# Side-chain edits in a minibinder against a Paenibacillus HPt domain

The surface that the binder covered on its target, an HPt domain-containing protein from Paenibacillus, was almost entirely helical. One stretch mixed acidic and nonpolar side chains, and another was rich in glycine and serine.

Target sequence: MDQTPIKVWVDEDIAELIPGYMERRRVDLVMISEALQVEDFEKIMVIGHSMKGSGGGYGFPFISEIGRELEGHVVLKNAEGIILCRDLLEYYIRHLDILVKPSER

Starting minibinder, 85 residues: GSKFKVSKERLEKLFRKVRREFLAIGRDGGIEDDPEWLRLRARFEAAFEKVKAIPVGEGDDEKFALATLAFELKSEAKDLVKRKQ

A model of the two together, with the target as the first chain:
């Protein structure tokens, strides 16, 4: 079974921020890979912390969960776990289908 | 250009909404006197003052950073309530 779009409904009041938010996440994929190659775990931790703290607010609780897992792997310096988190983030972003819902009246 | 535009007016509306939610977390969690809460609140209010100070039509990168910070502070407030319970 081919897994198609992951549908996420977001508030219209935040919708204009989402393209920029997602572009930053795409930059994070590159930065995680580059930082891991030089064992800059502090940089990866900063990325994980931002994902954990921001995902839910933008309407993407799964990005927060990936960030939490990434932080845990960074503490252990678990490169394989870090790579898995990066790959999961890439898959999620690639398959998102973002739908805008009206803000409350 | 490759930058995404962010309306100052919409960002201020977002901050007012997130501020209400943030303050409710501290109130409902019973931690309004907690020093860690007070530090989070000070950081939130400082971020909101920075938003107000950005000239109209400028600072889109800073606006994204401040919106992200607001959500991060709200998330930290939720975590703090859990740790105090």
């Amino acid at each position: 079974m081919d897994q198609t779009p992951i549908k996420v409904w977001v508030d219209e009041d935040i919708a204009e921020l989402i393209p920029g938010y997602m572009e930053r996440r795409r930059v994070d994929l590159v930065m995680i890979s580059e930082a891991l190659q030089v064992e800059d775990f502090e940089k990866i931790m900063v990325i994980g912390h931002s994902m954990k703290g921001s995902g839910g607010g933008y309407g993407f609780p799964f990005i927060s969960e990936i960030g939490r897992e990434l932080e845990g792997h960074v503490v252990l310096k678990n490169a394989e776990g870090i790579i898995l988190c990066r790959d999961l983030l890439e898959y999620y972003i690639r398959h998102l289908d973002i739908l805008v819902k009206p803000s409350e009246r | 250009g490759s930058k995404f535009k962010v309306s100052k007016e919409r960002l201020e509306k977002l901050f007012r909404k997130v501020r209400r939610e943030f303050l409710a977390i501290g109130r409902d969690g019973g931690i309004e006197d907690d020093p860690e809460w007070l530090r989070l609140r000070a950081r939130f209010e400082a971020a909101f003052e920075k938003v107000k100070a950005i000239p109209v039509g400028e600072g889109d990168d800073e606006k994204f950073a401040l919106a992200t910070l607001a959500f991060e502070l709200k998330s930290e407030a939720k975590d703090l309530v859990k740790r105090k319970q």

The first stretch ran from target Asp11 to Glu23 and faced the binder's N-terminal loop, helix 1 and part of helix 3. The second, from target His49 to Tyr58, faced helix 3. All structures and binding effects here were computed, so experiments might show something different.

Each candidate was made from the baseline, meaning the best design up to that point, and compared with it. Edits always name binder residues.

## 1. Phe4Met + Arg10Asp

In the starting design, Phe4 in the binder's loop rested against target Pro19, Gly20 and Glu23. Arg10 in helix 1 formed a salt bridge with target Asp13 and lay against Glu16. The candidate carrying Phe4Met + Arg10Asp was predicted to underperform the baseline in binding.

No reliable bound structure emerged. Losing an aromatic ring and placing a carboxylate near acidic target residues were both plausible costs, but their effects could not be separated. Neither edit was kept.

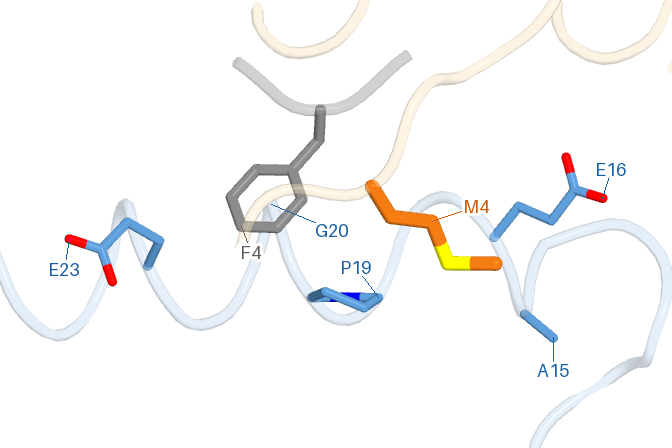
Phe4Met near target Pro19, Gly20 and Glu23, with the old side chain in gray, the new one in orange and the target's residues in blue. The close-ups each come from a single predicted structure, whose polar contacts are dashed; a bond that most other predictions lack is treated as absent in the text.

## 2. Phe71Gly

Phe71, in binder helix 3, lay against target Gly57 and Tyr58. With Phe71Gly, the binder's predicted grip on the target was worse, and the baseline stood.

The new contacts could not be determined. A glycine such as target Gly57 leaves the helix backbone exposed for a flat ring to cover, and removing the binder's side chain probably left that patch bare. Glycine also tends to destabilize helices.

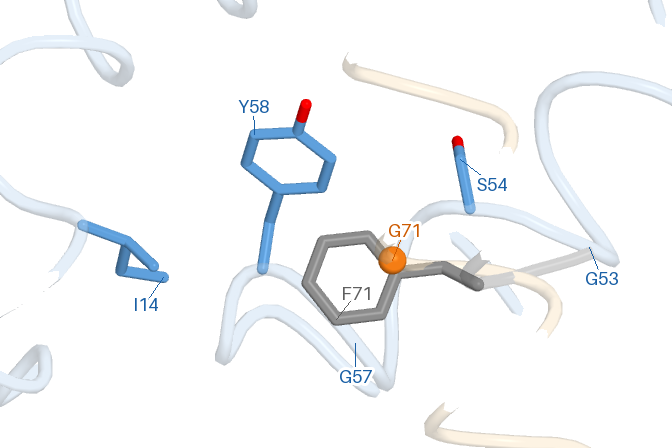
Phe71Gly beside target Gly53, Ser54, Gly57 and Tyr58.

## 3. Phe71Glu

This edit exchanged the same ring, over target Gly57 and Tyr58, for an acidic side chain. Carrying Phe71Glu, the candidate was expected to be a weaker binder than the baseline and was set aside.

Its placement on the target was uncertain. Glutamate suits helices well, so the loss suggested that the ring's packing mattered in itself. Burying a charge there would probably also carry a cost.

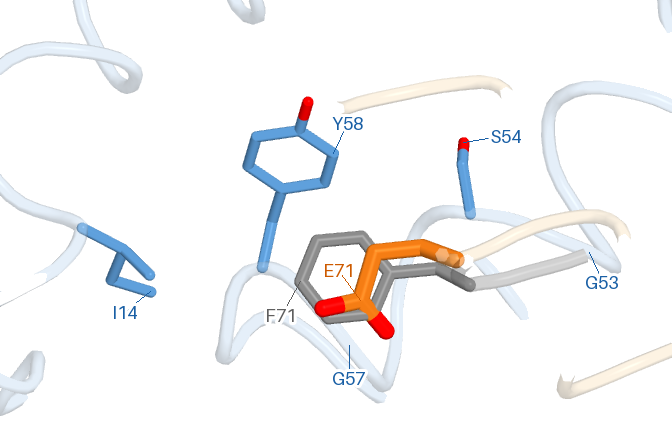
Phe71Glu with target Ile14, Gly57 and Tyr58.

## 4. Arg10His

Arg10His altered only the binder residue that paired with target Asp13 and leaned on Glu16. In the prediction, it rendered the binder less potent than the baseline, so arginine stayed.

The complex could not be modelled with confidence. Histidine is shorter than arginine and mostly uncharged at neutral pH, which likely made it a poorer partner for this acidic patch.

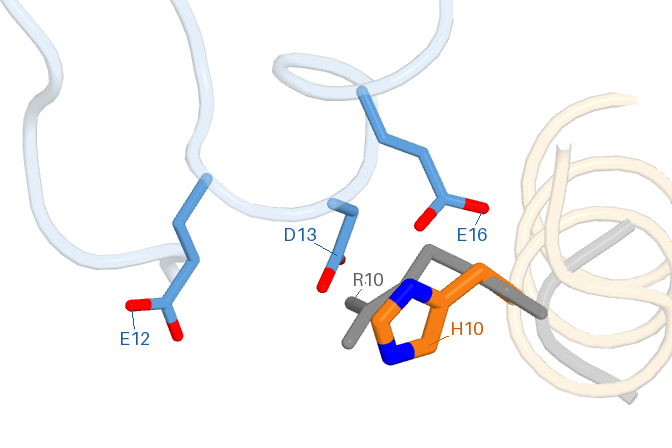
Arg10His near target Glu12, Asp13 and Glu16.

## 5. Ser7Asn + Phe71Ser

Binder Ser7, in the loop, made a backbone hydrogen bond with target Glu16, while binder Phe71 covered target Gly57 and Tyr58. When Ser7Asn + Phe71Ser was evaluated, the result was a looser predicted binder than the baseline, and both edits were dropped.

No dependable contacts could be assigned. Trading the ring for a small polar group fitted the earlier losses at position 71, although Asn7 may have contributed as well.

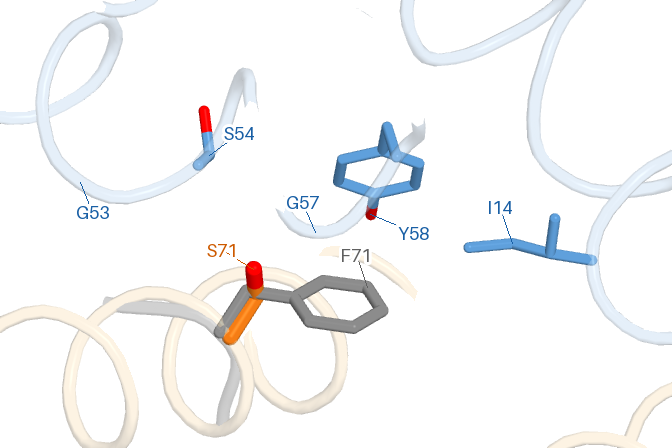
Phe71Ser near target Gly57 and Tyr58, with the variant laid onto the earlier design's pose.

## 6. Glu76Asp

Glu76, in binder helix 3, only grazed target His49. The candidate carrying Glu76Asp outperformed the baseline in predicted binding and became the new baseline.

Asp76 formed a hydrogen bond with target His49. Shortening the side chain by one methylene group apparently positioned the carboxylate better against the imidazole ring. Elsewhere, the salt bridge between binder Lys17 and target Asp11 disappeared, which suggested that this pair was dispensable.

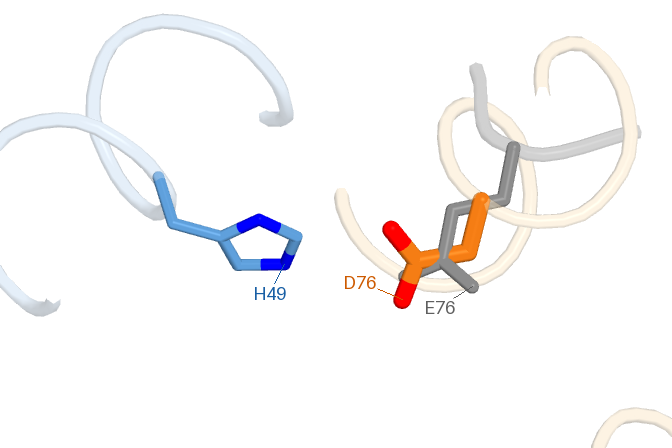
Glu76Asp beside target His49.

## 7. Lys13Met

Lys13, in binder helix 1, lay against target Asp13 and formed a salt bridge with it. With Lys13Met, the binder was computed to grip the target about as well as before, and the baseline kept its lysine.

Met13 made no consistent contact with the target. The lost salt bridge therefore seemed to be worth little, perhaps because water competes for charges at a protein's surface.

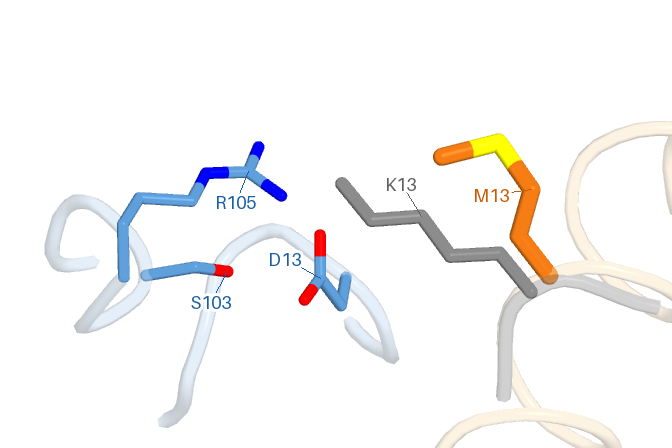
Lys13Met with target Asp13, Ser103 and Arg105.

## 8. Glu72Gln

Glu72, in binder helix 3, was hydrogen-bonded to target Ser50 and fitted against Ser50 and Gly53. Carrying Glu72Gln, the candidate was a weaker predicted binder than the baseline and went no further.

Its bound arrangement remained unresolved. Glutamine has nearly the shape of glutamate but no charge, so the carboxylate was probably the better acceptor for the target serine's hydroxyl.

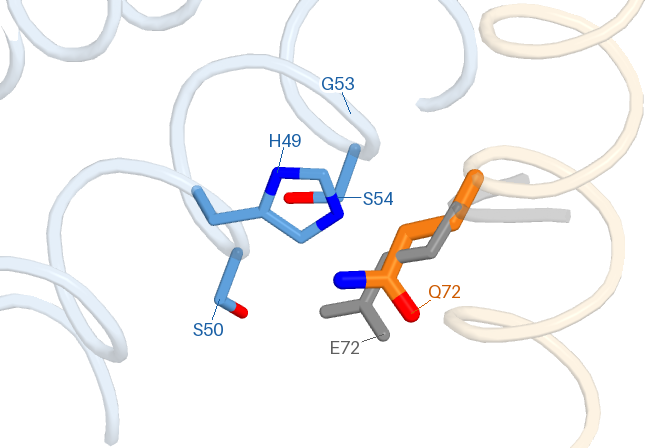
Glu72Gln near target His49, Ser50 and Gly53.

## 9. Arg10Lys

Binder Arg10 still formed its salt bridge with target Asp13 and rested on Glu16. Arg10Lys was predicted to render the binder more potent than the baseline, and it was carried forward alongside Asp76.

Lys10 made only glancing contact with target Asp13 and Glu16, so the contacts did not explain the gain. Lysine did preserve a long, positively charged side chain near the acidic patch, which histidine and aspartate had not.

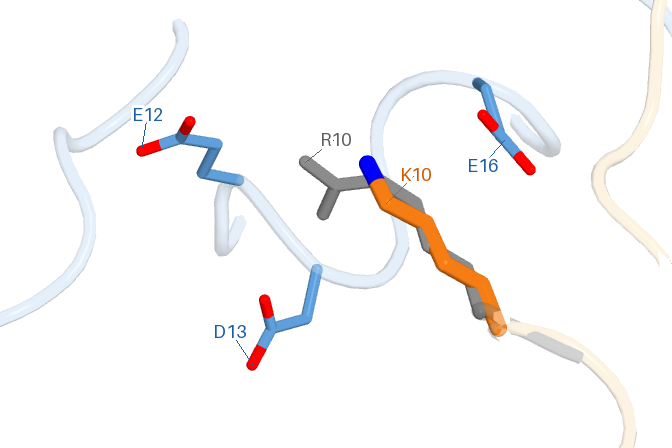
Arg10Lys beside target Glu12, Asp13 and Glu16.

## 10. Val6Phe

Val6, in the binder's loop, sat against target Leu17. The edit evaluated was Val6Phe, and the resulting binder was modelled as about as tight as the baseline, which retained valine.

Phe6 also sat against target Leu17, while binder Ser7 lost its backbone hydrogen bond with target Glu16. Either nonpolar side chain seemed adequate, and any benefit of the larger one may have been offset by the lost bond.

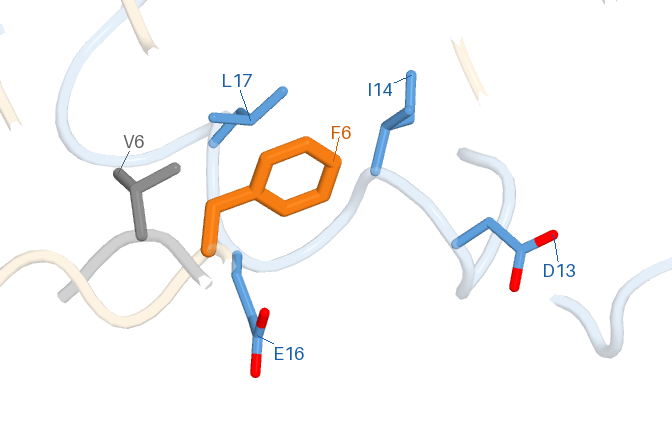
Val6Phe near target Ile14, Glu16 and Leu17.

## 11. Phe71His

This edit put a smaller, more polar ring in place of the phenyl group that covered target Gly57 and Tyr58. The candidate carrying Phe71His fell short of the baseline in computed binding and was not kept.

His71 still lay against both target residues. Touching the same partners was evidently not enough, and the patch appeared to prefer a larger, more hydrophobic face.

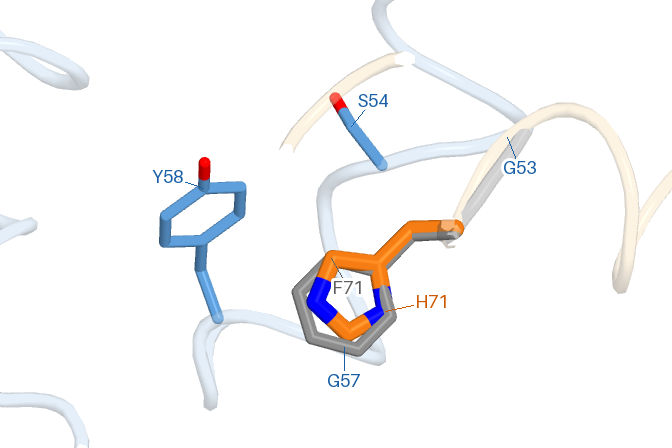
Phe71His beside target Gly57 and Tyr58.

## 12. Asp76Leu

Binder Asp76 was hydrogen-bonded to target His49. With Asp76Leu, the binder was predicted to grip the target far worse, so aspartate remained.

There was no trustworthy structure to inspect. Leucine branches much as aspartate does, but its side chain cannot form hydrogen bonds, which pointed to the polar interaction with target His49 as the likely value of this position.

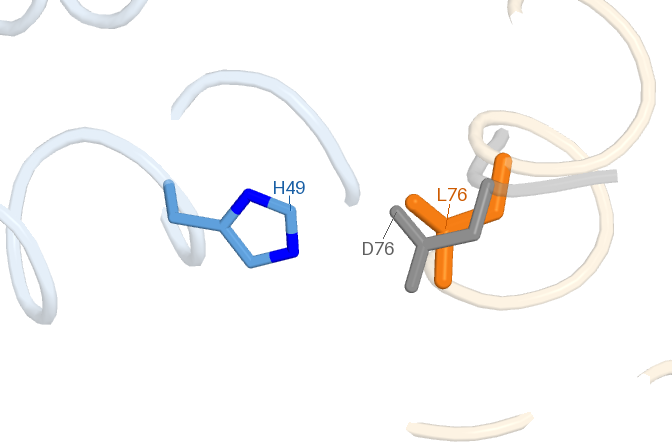
Asp76Leu next to target His49.

## 13. Glu72Asp

This edit shortened the binder side chain that hydrogen-bonded to target Ser50 and lay along Ser50 and Gly53. Carrying Glu72Asp, the candidate was expected to be a far weaker binder than the baseline and was discarded.

It could not be placed reliably on the target. Aspartate kept the charge but probably could not reach target Ser50. Taken with Glu72Gln, this suggested that position 72 needed both charge and length, even though the same shortening had helped at position 76.

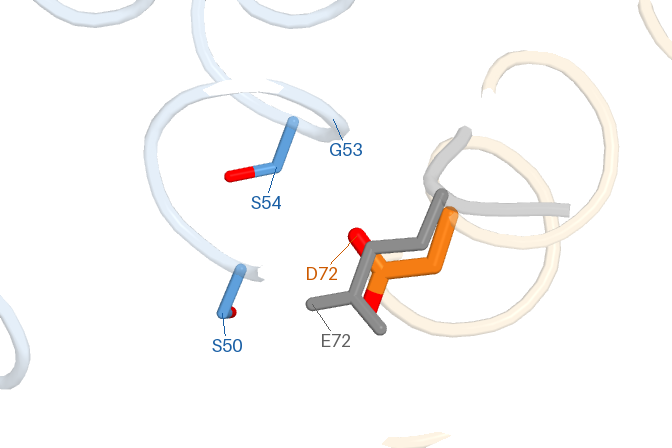
Glu72Asp with target Ser50, Gly53 and Ser54.

## 14. Lys10Gly

Binder Lys10 only brushed target Asp13 and Glu16. Lys10Gly rendered the binder far less potent than the baseline in the prediction, and lysine was retained.

The binding geometry was left uncertain, and such light contacts could hardly account for so large a loss. Lysine may have attracted the acidic patch from a distance, and glycine may also have loosened helix 1.

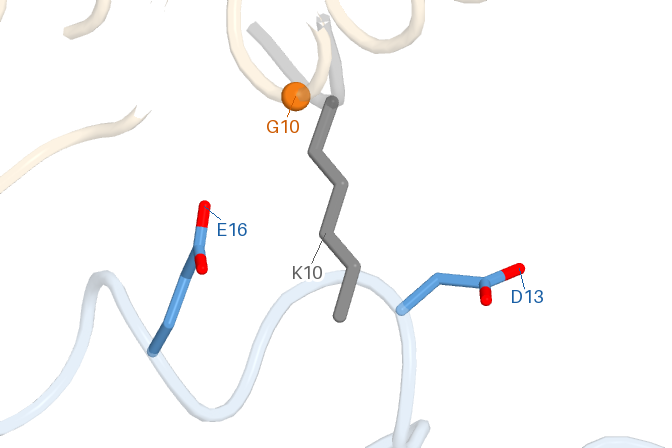
Lys10Gly near target Asp13 and Glu16.

## 15. Val6Glu + Phe71Glu

Binder Val6 touched target Leu17, and binder Phe71 rested on target Gly57 and Tyr58. When Val6Glu + Phe71Glu was evaluated, predicted binding was far looser than for the baseline, and neither edit was adopted.

No convincing complex was obtained. The edits put charges at two nonpolar contacts, which would probably be costly to bury. Phe71Glu alone had been tried on an earlier baseline, so the share due to Val6Glu remained unclear.

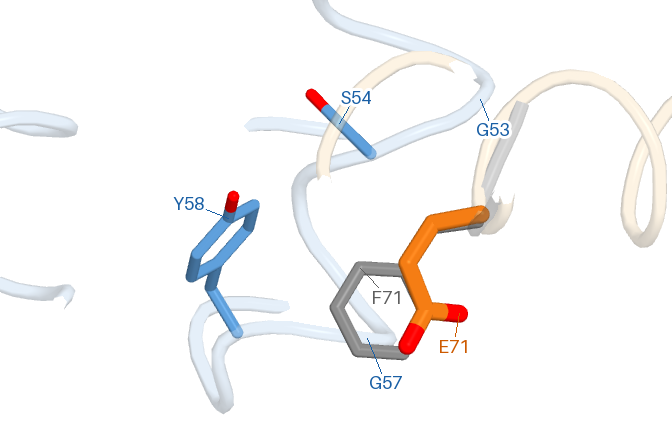
Phe71Glu near target Gly57 and Tyr58, with the variant superimposed on the earlier design's pose.

## 16. Phe4Tyr + Phe64Gln

In the baseline, Phe4 in the binder's loop lay on target Pro19 and Gly20, and Phe64 in helix 3 lay on target Leu17 and Gly20. The candidate carrying Phe4Tyr + Phe64Gln was predicted to outperform the baseline by a wide margin, and both edits were kept.

Tyr4 covered target Pro19 and Gly20 and also reached Glu23. Gln64 stayed against target Gly20 and formed hydrogen bonds to the backbone of Leu17 and to Tyr58, linking the two stretches of the site. These polar bonds, the tyrosine's wider reach or both may have produced the gain, since neither edit was tried alone.

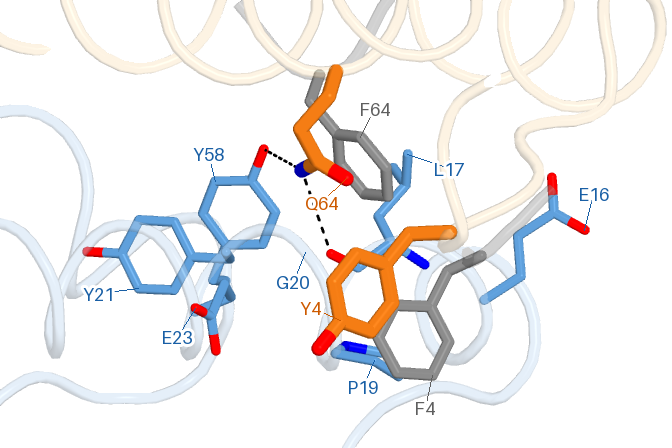
Phe4Tyr + Phe64Gln with target Leu17, Pro19, Gly20, Glu23 and Tyr58.

## The final design

Candidate 16 was the best overall. It differed from the start by Phe4Tyr + Arg10Lys + Phe64Gln + Glu76Asp, and its predicted binding was far better.

Final sequence: GSKYKVSKEKLEKLFRKVRREFLAIGRDGGIEDDPEWLRLRARFEAAFEKVKAIPVGEGDDEKQALATLAFELKSDAKDLVKRKQ

Its interface was modelled with confidence. In binder helix 1, Lys10 now formed a salt bridge with target Glu16, Lys13 paired with target Asp13, and Leu14 touched target Ile14. In helix 3, Ala67 met target Leu17, Thr68 hydrogen-bonded to target Tyr58, Ser75 lay on target Gly53, and Asp79 formed a salt bridge with target Lys52.

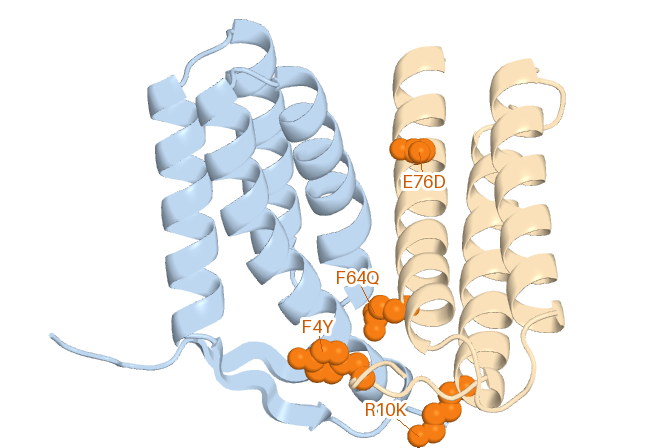
The whole final complex, with the target in pale blue, the binder in pale orange and the side chains that differ from the start as orange spheres.

## What the predictions favored against this target

Binder helix 3 carried much of the interface. The predictions favored a hydrophobic aromatic ring at position 71 over target Gly57 and Tyr58, glutamate at 72 for target Ser50, and the shorter aspartate at 76 for target His49. Glutamine at 64 and tyrosine at loop position 4 were favored as a pair.

Near target Asp13 and Glu16, the predictions preferred a long, positive side chain at binder position 10, with lysine ahead of arginine. Binder positions 6 and 13 were more forgiving, with the first accepting valine or phenylalanine and the second lysine or methionine.

The binder changes to avoid, on these predictions, were glycine or a polar side chain at 71, loss of charge or length at 72, a nonpolar side chain at 76, and loss of the positive charge at 10.